The target was a bacterial HD domain-containing protein. Its site combined a helical stretch, where acidic side chains surrounded a leucine and some small polar residues, with a partly hydrophobic loop and a basic patch from earlier in the chain.

Target sequence: MSDYILTYSKEHFSPINPKEKSININDIAHSLSLMCRANGHIKNFFSVAQHSINCAKEAKERNYSKKVQLACLLHDGSEAYLADITRPVKKHLEHYLGFEKNLQNAIYKKFLPENLSEEEKLQVNSVDDCMLYHEFIALLGEKLFNTEPEIKSNPSFEFVDFNKVESEFLSIFKELTNA

Starting design, a 74-residue minibinder: SEEEFRSLMDMIEALLDMLLNRLSPGNPELQDIERRYRDLKRRAPRMSSRDKIRVGREVVAQGKALMQEAQDAQ

Modelled complex:
Amino acid sequence: MSDYILTYSKEHFSPINPKEKSININDIAHSLSLMCRANGHIKNFFSVAQHSINCAKEAKERNYSKKVQLACLLHDGSEAYLADITRPVKKHLEHYLGFEKNLQNAIYKKFLPENLSEEEKLQVNSVDDCMLYHEFIALLGEKLFNTEPEIKSNPSFEFVDFNKVESEFLSIFKELTNA
Amino acid sequence: SEEEFRSLMDMIEALLDMLLNRLSPGNPELQDIERRYRDLKRRAPRMSSRDKIRVGREVVAQGKALMQEAQDAQ
Repeated sequence: MSDYILTYSKEHFSPINPKEKSININDIAHSLSLMCRANGHIKNFFSVAQHSINCAKEAKERNYSKKVQLACLLHDGSEAYLADITRPVKKHLEHYLGFEKNLQNAIYKKFLPENLSEEEKLQVNSVDDCMLYHEFIALLGEKLFNTEPEIKSNPSFEFVDFNKVESEFLSIFKELTNA
Repeated sequence: SEEEFRSLMDMIEALLDMLLNRLSPGNPELQDIERRYRDLKRRAPRMSSRDKIRVGREVVAQGKALMQEAQDAQ
């Protein structure tokens, strides 16, 4: 029947056939600020938006470009439309992986000044790995990897009011896209 | 080009850093990537630009595949 959802900004948005014009940063920030990481198995609410903010700040402290900082902020943007599916399940969902890749590419095309180089993609991945490791310690009490990734920022994993997280996400986005 | 080769070497180094965090140093696939990186680094001054870029791309692809496997196992 319907291949679209109604977003917070009242867009009729198709996650499987995304139209770039229908992608809205306010929808992304709002949705991600209400989505709990790890299917909620963590000690307290910690959102995808909080994770994204922490990634952008780490990229900044590593002196990565504003493009890479913005890519870090937006790297989970597709989850605003597709949910955050755990890796053990997601790796078996071939069609979902295709939809996720297509949507994430559309988000990047809309908001990044140019495509990420392969090296820049690895920078984003390295930041994400670093934040994931420290999230596991703080929120699950477990070491995810054998060796602690080097960290340049000082992230917080405390609960922050949803509206404050949404506002901070948008503030960083505006800072990284104003020129 | 030399710029492309340098970018490939930077990518291999970044992949190795991430893989060393996630995997045992004794992991045979990781050890193979480390060996290929060292061999490429040592031989590059005597290689054609085309050959060193080709090998660099192969090592990057190998590293990305192993990284995907490591992430999927988490």

All structures and changes in binding described here were computed rather than measured.

In the starting model, the binder's first helix ran along the target from Glu118 to Asp129 and reached the loop around Phe145. Its third helix added polar contacts with the target's Glu118, Asn125 and Lys91. Each variant was made from the current lead, the best design up to that point, and compared with it.

The first variant changed the binder's Asn21 to Asp. Asn21, late in the first helix, lay against the target's Phe145 and Pro149 and formed backbone-to-backbone hydrogen bonds with Asn146 and Thr147. Bearing this substitution, the binder was predicted to bind less strongly, and the starting design stayed in the lead. The variant could not be placed reliably on the target. Since Asp is nearly the same shape as Asn, the likely cost was a negative charge pressed against a partly nonpolar loop.

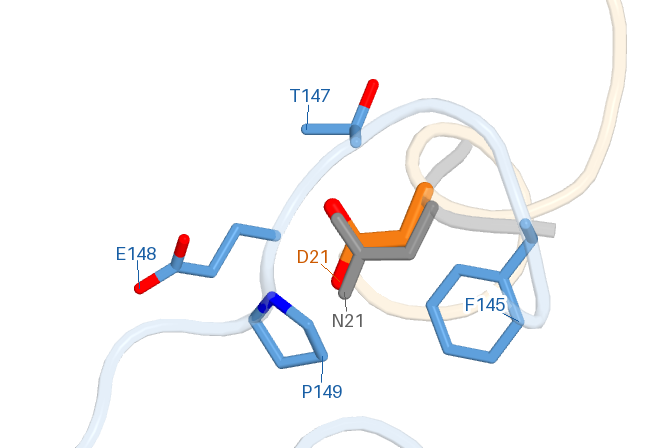
Asn21 to Asp, with the old side chain in gray, the new one in orange, and the target's Phe145, Thr147, Glu148 and Pro149 in blue. Each close-up shows one of several predicted models, with close polar atoms joined by dashes; the text counts only contacts that most of the models share.

Next came Gln71 to Met together with Gln74 to Arg. Gln71, in the binder's third helix, hydrogen-bonded to the target's Asn125, while the terminal Gln74 only brushed Leu144 and Phe145. This variant showed greatly reduced predicted binding and was set aside. No dependable model of the complex emerged, and the loss could not be assigned to either mutation.

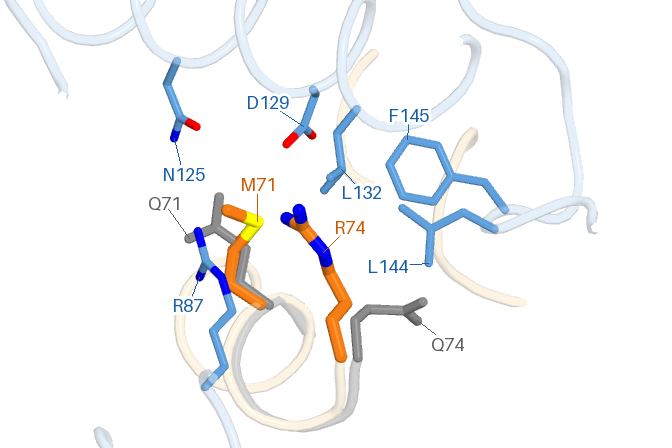
Gln71 to Met and Gln74 to Arg, laid onto the earlier design's pose, with target residues including Asn125, Asp129, Leu144 and Phe145.

Leu23 to His altered the loop after the binder's first helix, where the leucine made only glancing contact with the target's Asn146. The mutation made the binder bind far worse in the prediction and was not kept. Its position on the target became uncertain, which so marginal a contact did not explain. The leucine may have mattered more to the binder's own fold.

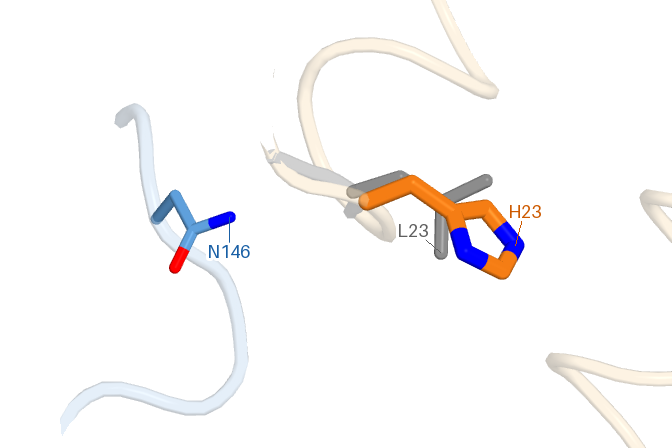
Leu23 to His, laid onto the earlier design's pose, beside the target's Asn146.

The binder's Gln71, hydrogen-bonded to the target's Asn125, was then changed alone to Lys. Introducing this mutation increased the predicted affinity, and the variant became the current lead. Lys71 gave up the hydrogen bond and merely grazed the target's Arg87 and Asp129, so direct contacts did not account for the gain. A positive charge near an acidic surface may have helped at longer range. The result also suggested that losing this hydrogen bond was not enough to explain the earlier Met71 variant.

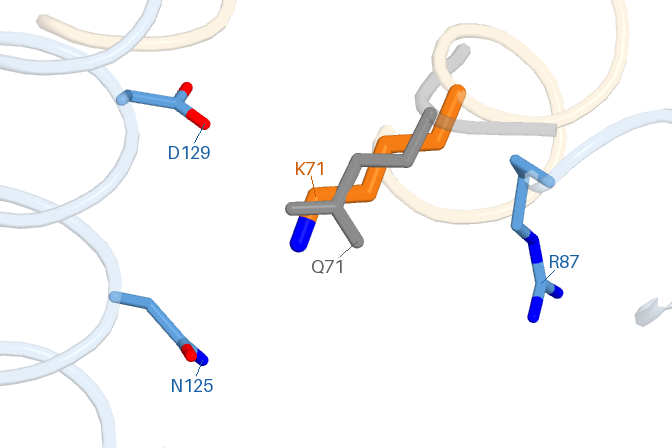
Gln71 to Lys, with the target's Arg87, Asn125 and Asp129.

One turn earlier in the binder's third helix came Met67 to Arg. The methionine had only just reached the target's Asp129. With arginine there, affinity was expected to rise, and this variant took the lead, carrying Lys71 with it. Arg67 lay against the target's Asn125 and formed a salt bridge with Asp129, while the binder's Met18 gained a contact with the target's Leu122. Arginine probably suited the position because its long side chain could cover Asn125 and still bring a hydrogen-bonding, positively charged tip to the carboxylate.

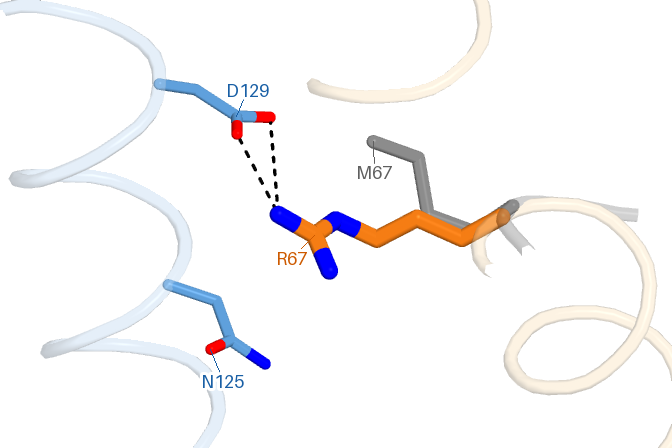
Met67 to Arg, with the target's Asn125 and Asp129.

Arg67 to Tyr then replaced that same side chain, with its packing on Asn125 and its salt bridge to Asp129. Bearing tyrosine, the binder was modelled to bind with about the same strength, so the current lead kept Arg67. Tyr67 rested on both of those target residues and hydrogen-bonded to Asp129. Elsewhere, the binder's Asn21 and Asp72 lost their packing against the target's Pro149 and Lys91, respectively. Apparently position 67 did not require a charge if the side chain could pack and donate a hydrogen bond.

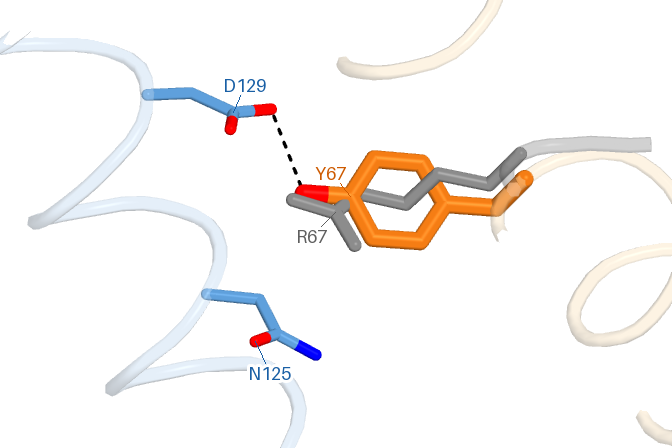
Arg67 to Tyr, with the target's Asn125 and Asp129.

Another variant combined Met11 to Asp with Gln74 to Ile. Met11, in the binder's first helix, nestled among the target's Glu118, Glu119 and Leu122. In the current lead, Gln74 leaned on the target's Leu144 and hydrogen-bonded to its backbone. The variant showed sharply reduced computed binding and was dropped. It had no trustworthy bound arrangement. A short acidic side chain would plausibly lose methionine's packing and repel the glutamates, but isoleucine also lacks a hydrogen-bonding side chain, and the effects were not separated.

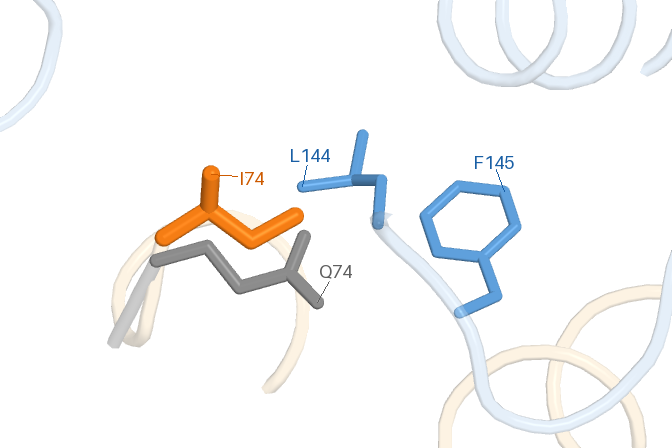
Gln74 to Ile, laid onto the earlier design's pose, with the target's Leu144 and Phe145.

Ser24 to Asn was paired with Lys64 to Phe. Ser24, in a binder loop, skimmed the target's Asn146, and Lys64, in the third helix, formed a salt bridge with the target's Glu118. Together these mutations were predicted to make the binder bind far worse, and neither was kept. Asn24 found no consistent partner, while Phe64 settled against the target's Glu118, Lys121 and Leu122, and the whole binder shifted.

In that new position, the binder's Ala14 met the target's Leu122, Lys71 formed a salt bridge with the target's Asp128, and Asp10 no longer sat close to the target's Glu119. However, the binder's Asn21 lost its backbone hydrogen bond to Asn146 and its contact with Pro149. The new contacts seemingly did not repay the loss of the Glu118 salt bridge and the looser hold on the loop, though neither mutation could be blamed alone.

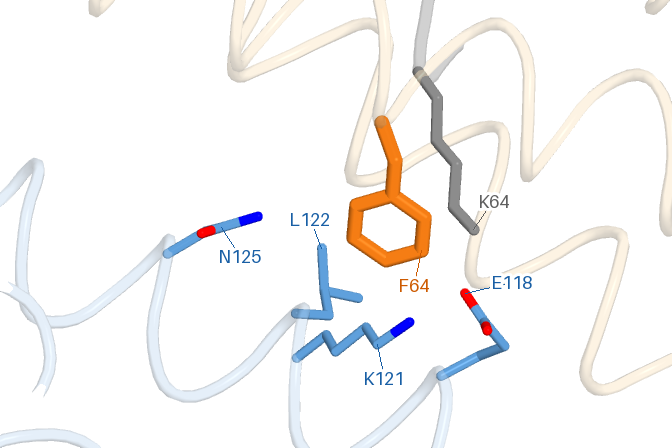
Lys64 to Phe, with the target's Glu118, Lys121, Leu122 and Asn125.

Asp72 to Leu changed the end of the binder's third helix. In the current lead, Asp72 formed a salt bridge with the target's Arg87 and met Lys91 through both packing and a backbone hydrogen bond. Introducing leucine greatly decreased the predicted affinity, so Asp72 stayed. Leu72 retained only the packing against Lys91. This basic patch likely favored an acidic partner, for which hydrophobic bulk was a poor substitute.

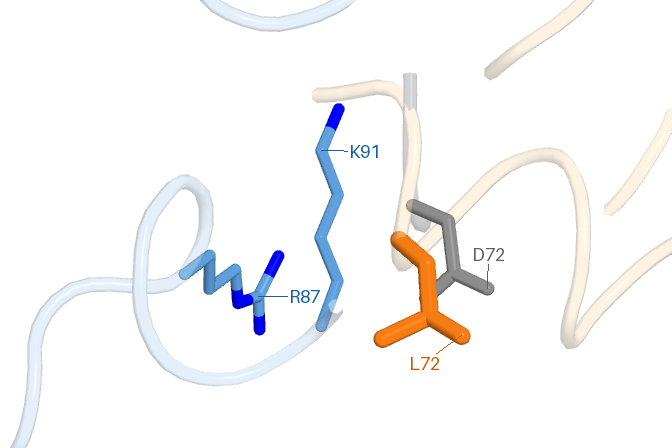
Asp72 to Leu, with the target's Arg87 and Lys91.

Arg22 to Ile was tried with Ser24 to Leu. Arg22, at the end of the binder's first helix, made a salt bridge with the target's Asp129 and lay against Phe145, while Ser24 lightly touched Asn146. With both mutations, affinity was expected to fall steeply, and the current lead was unchanged. The complex could not be modelled with confidence. Isoleucine has neither the reach nor the charge of arginine, which offered a likely reason, although Leu24 could have contributed.

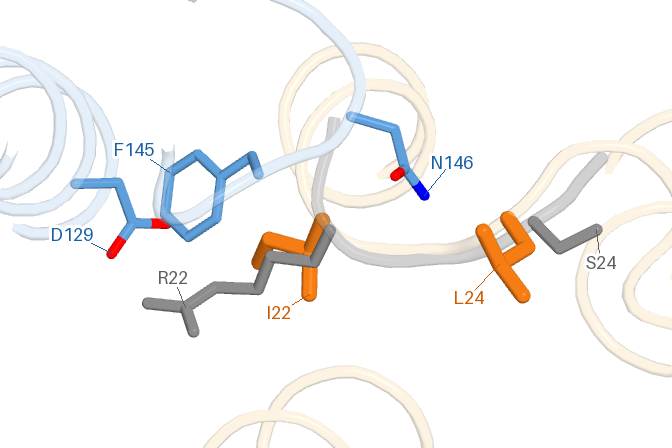
Arg22 to Ile and Ser24 to Leu, with the target's Asp129, Phe145 and Asn146.

Arg22 to Val changed that binder position alone, again replacing the side chain that joined the target's Asp129 and Phe145. Bearing valine, the binder was predicted to bind much less strongly, and Arg22 was retained. Again no reliable placement was found, but here replacing the arginine was enough by itself. A short, branched side chain presumably could not span the target's helix and loop, and it offered nothing to the carboxylate.

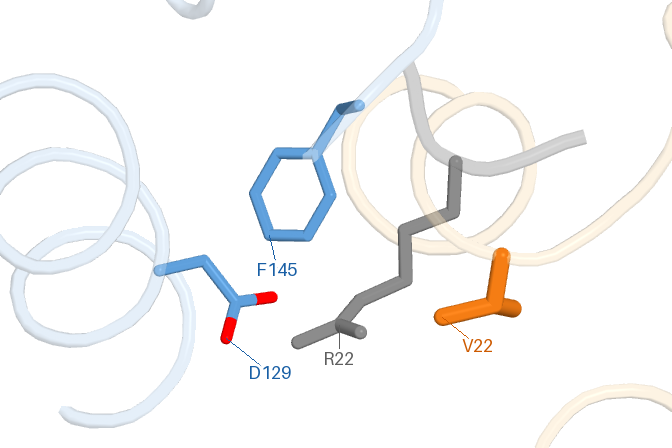
Arg22 to Val, with the target's Asp129 and Phe145.

Asp10 to Arg and Leu20 to Gln both fell in the binder's first helix. Asp10 sat close to the like-charged Glu119 of the target, and Leu20 made slight contact with Thr147. This variant showed greatly improved predicted binding, and both mutations passed into the current lead. Arg10 lay along Glu119 and formed a salt bridge with it, whereas Gln20 touched Thr147 as lightly as leucine had. Turning a repulsion into an attraction was the most plausible explanation, but neither mutation was tested alone.

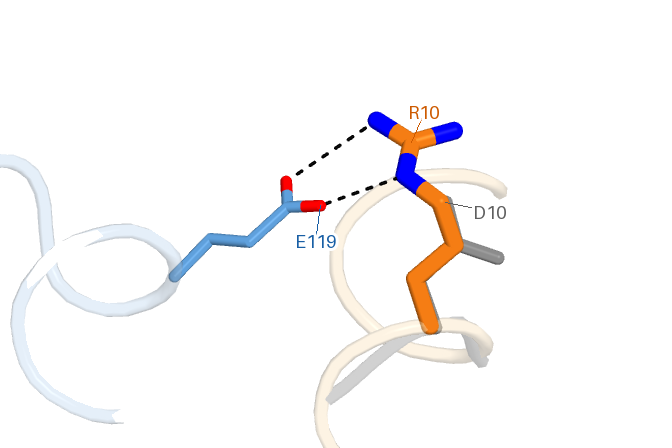
Asp10 to Arg, with the target's Glu119.

In the binder's third helix, Lys64 to Tyr was combined with Asp72 to Ser. Lys64 formed a salt bridge with the target's Glu118, and Asp72 formed one with Arg87, alongside its backbone hydrogen bond to Lys91. The pair made the binder bind far worse in the calculation and was discarded. Tyr64 hydrogen-bonded to Glu118 and rested on Leu122, while Ser72 kept only the backbone hydrogen bond. Neutral contacts apparently could not replace the charge pairs, in keeping with earlier variants at these positions, though each mutation's share was unknown.

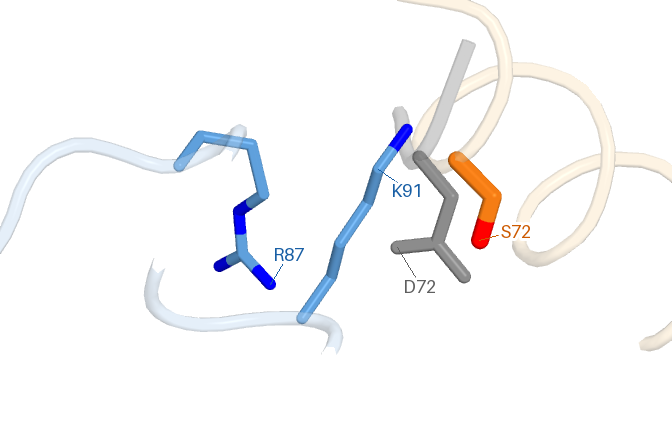
Asp72 to Ser, with the target's Arg87 and Lys91.

Arg10 to Leu came with Met18 to Leu, both in the binder's first helix. Arg10 had been packed and paired with the target's Glu119, and Met18 had lain across Asn125 and Ser126. Introducing the leucines markedly decreased the computed affinity, and the current lead stood. No convincing bound model remained. Leu10 could not form a salt bridge, and a branched Leu18 may have fitted less well than flexible methionine, so either or both could have been responsible.

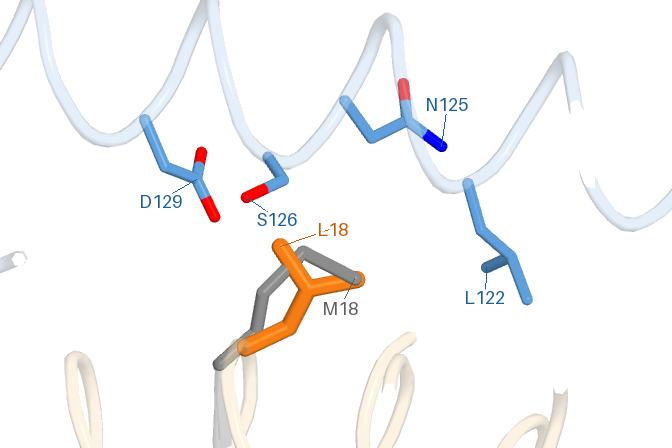
Met18 to Leu, with the target's Leu122, Asn125, Ser126 and Asp129.

Arg10 to Pro changed only the binder's salt-bridge partner for the target's Glu119. With proline there, affinity was expected to fall sharply, and the arginine was kept. Pro10 scarcely reached Glu119, and the binder's Ser7 lost its hydrogen bond to the same glutamate. Beyond removing the charge, proline probably disturbed the first helix, so the loss could not be attributed to the salt bridge alone.

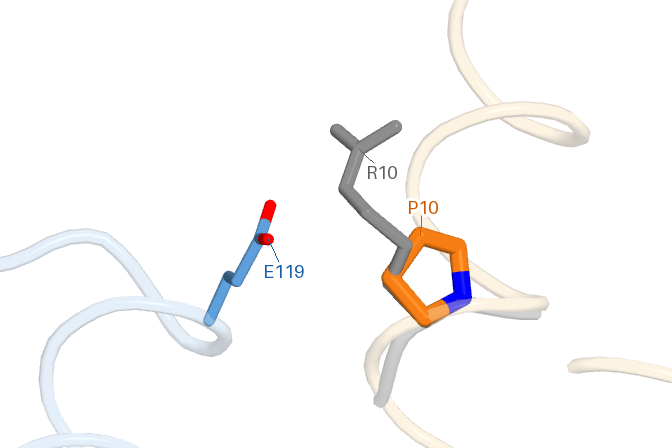
Arg10 to Pro, with the target's Glu119.

The best design overall carried Asp10 to Arg, Leu20 to Gln, Met67 to Arg and Gln71 to Lys. It was predicted to bind far better than the starting design, and its interface was modelled with confidence.

Final sequence: SEEEFRSLMRMIEALLDMLQNRLSPGNPELQDIERRYRDLKRRAPRMSSRDKIRVGREVVAQGKALRQEAKDAQ

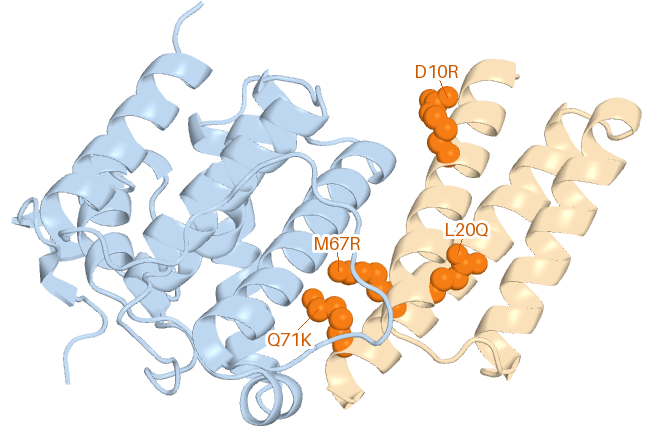
The whole final complex, with the target in pale blue, the binder in pale orange, and the side chains that differ from the start as orange spheres.

Taken together, the predictions favored a binder that matched the target's charges locally around a small hydrophobic center. On the acidic side, that meant long basic side chains: the binder's Arg10 facing Glu119, Lys64 facing Glu118, and Arg22 and Arg67 facing Asp129. Tyrosine served about as well at position 67, and lysine was preferred to glutamine at 71 despite little direct contact. The target's basic patch at Arg87 and Lys91 favored the opposite charge, supplied by Asp72.

In the center, the best model kept the binder's nonpolar Met11 and Leu15 against the target's Leu122, and Met18 over Asn125 and Ser126. At the edges, the binder's Ser7 hydrogen-bonded to Glu119, and a neutral Asn21 lay against the Phe145 loop. The predictions argued against an acid at binder position 21, a short hydrophobic side chain at 22, histidine at 23, leucine at 72 and proline at 10. Less directly, through paired mutations, they also disfavored acids at 10 or 11 and aromatic rings in place of Lys64.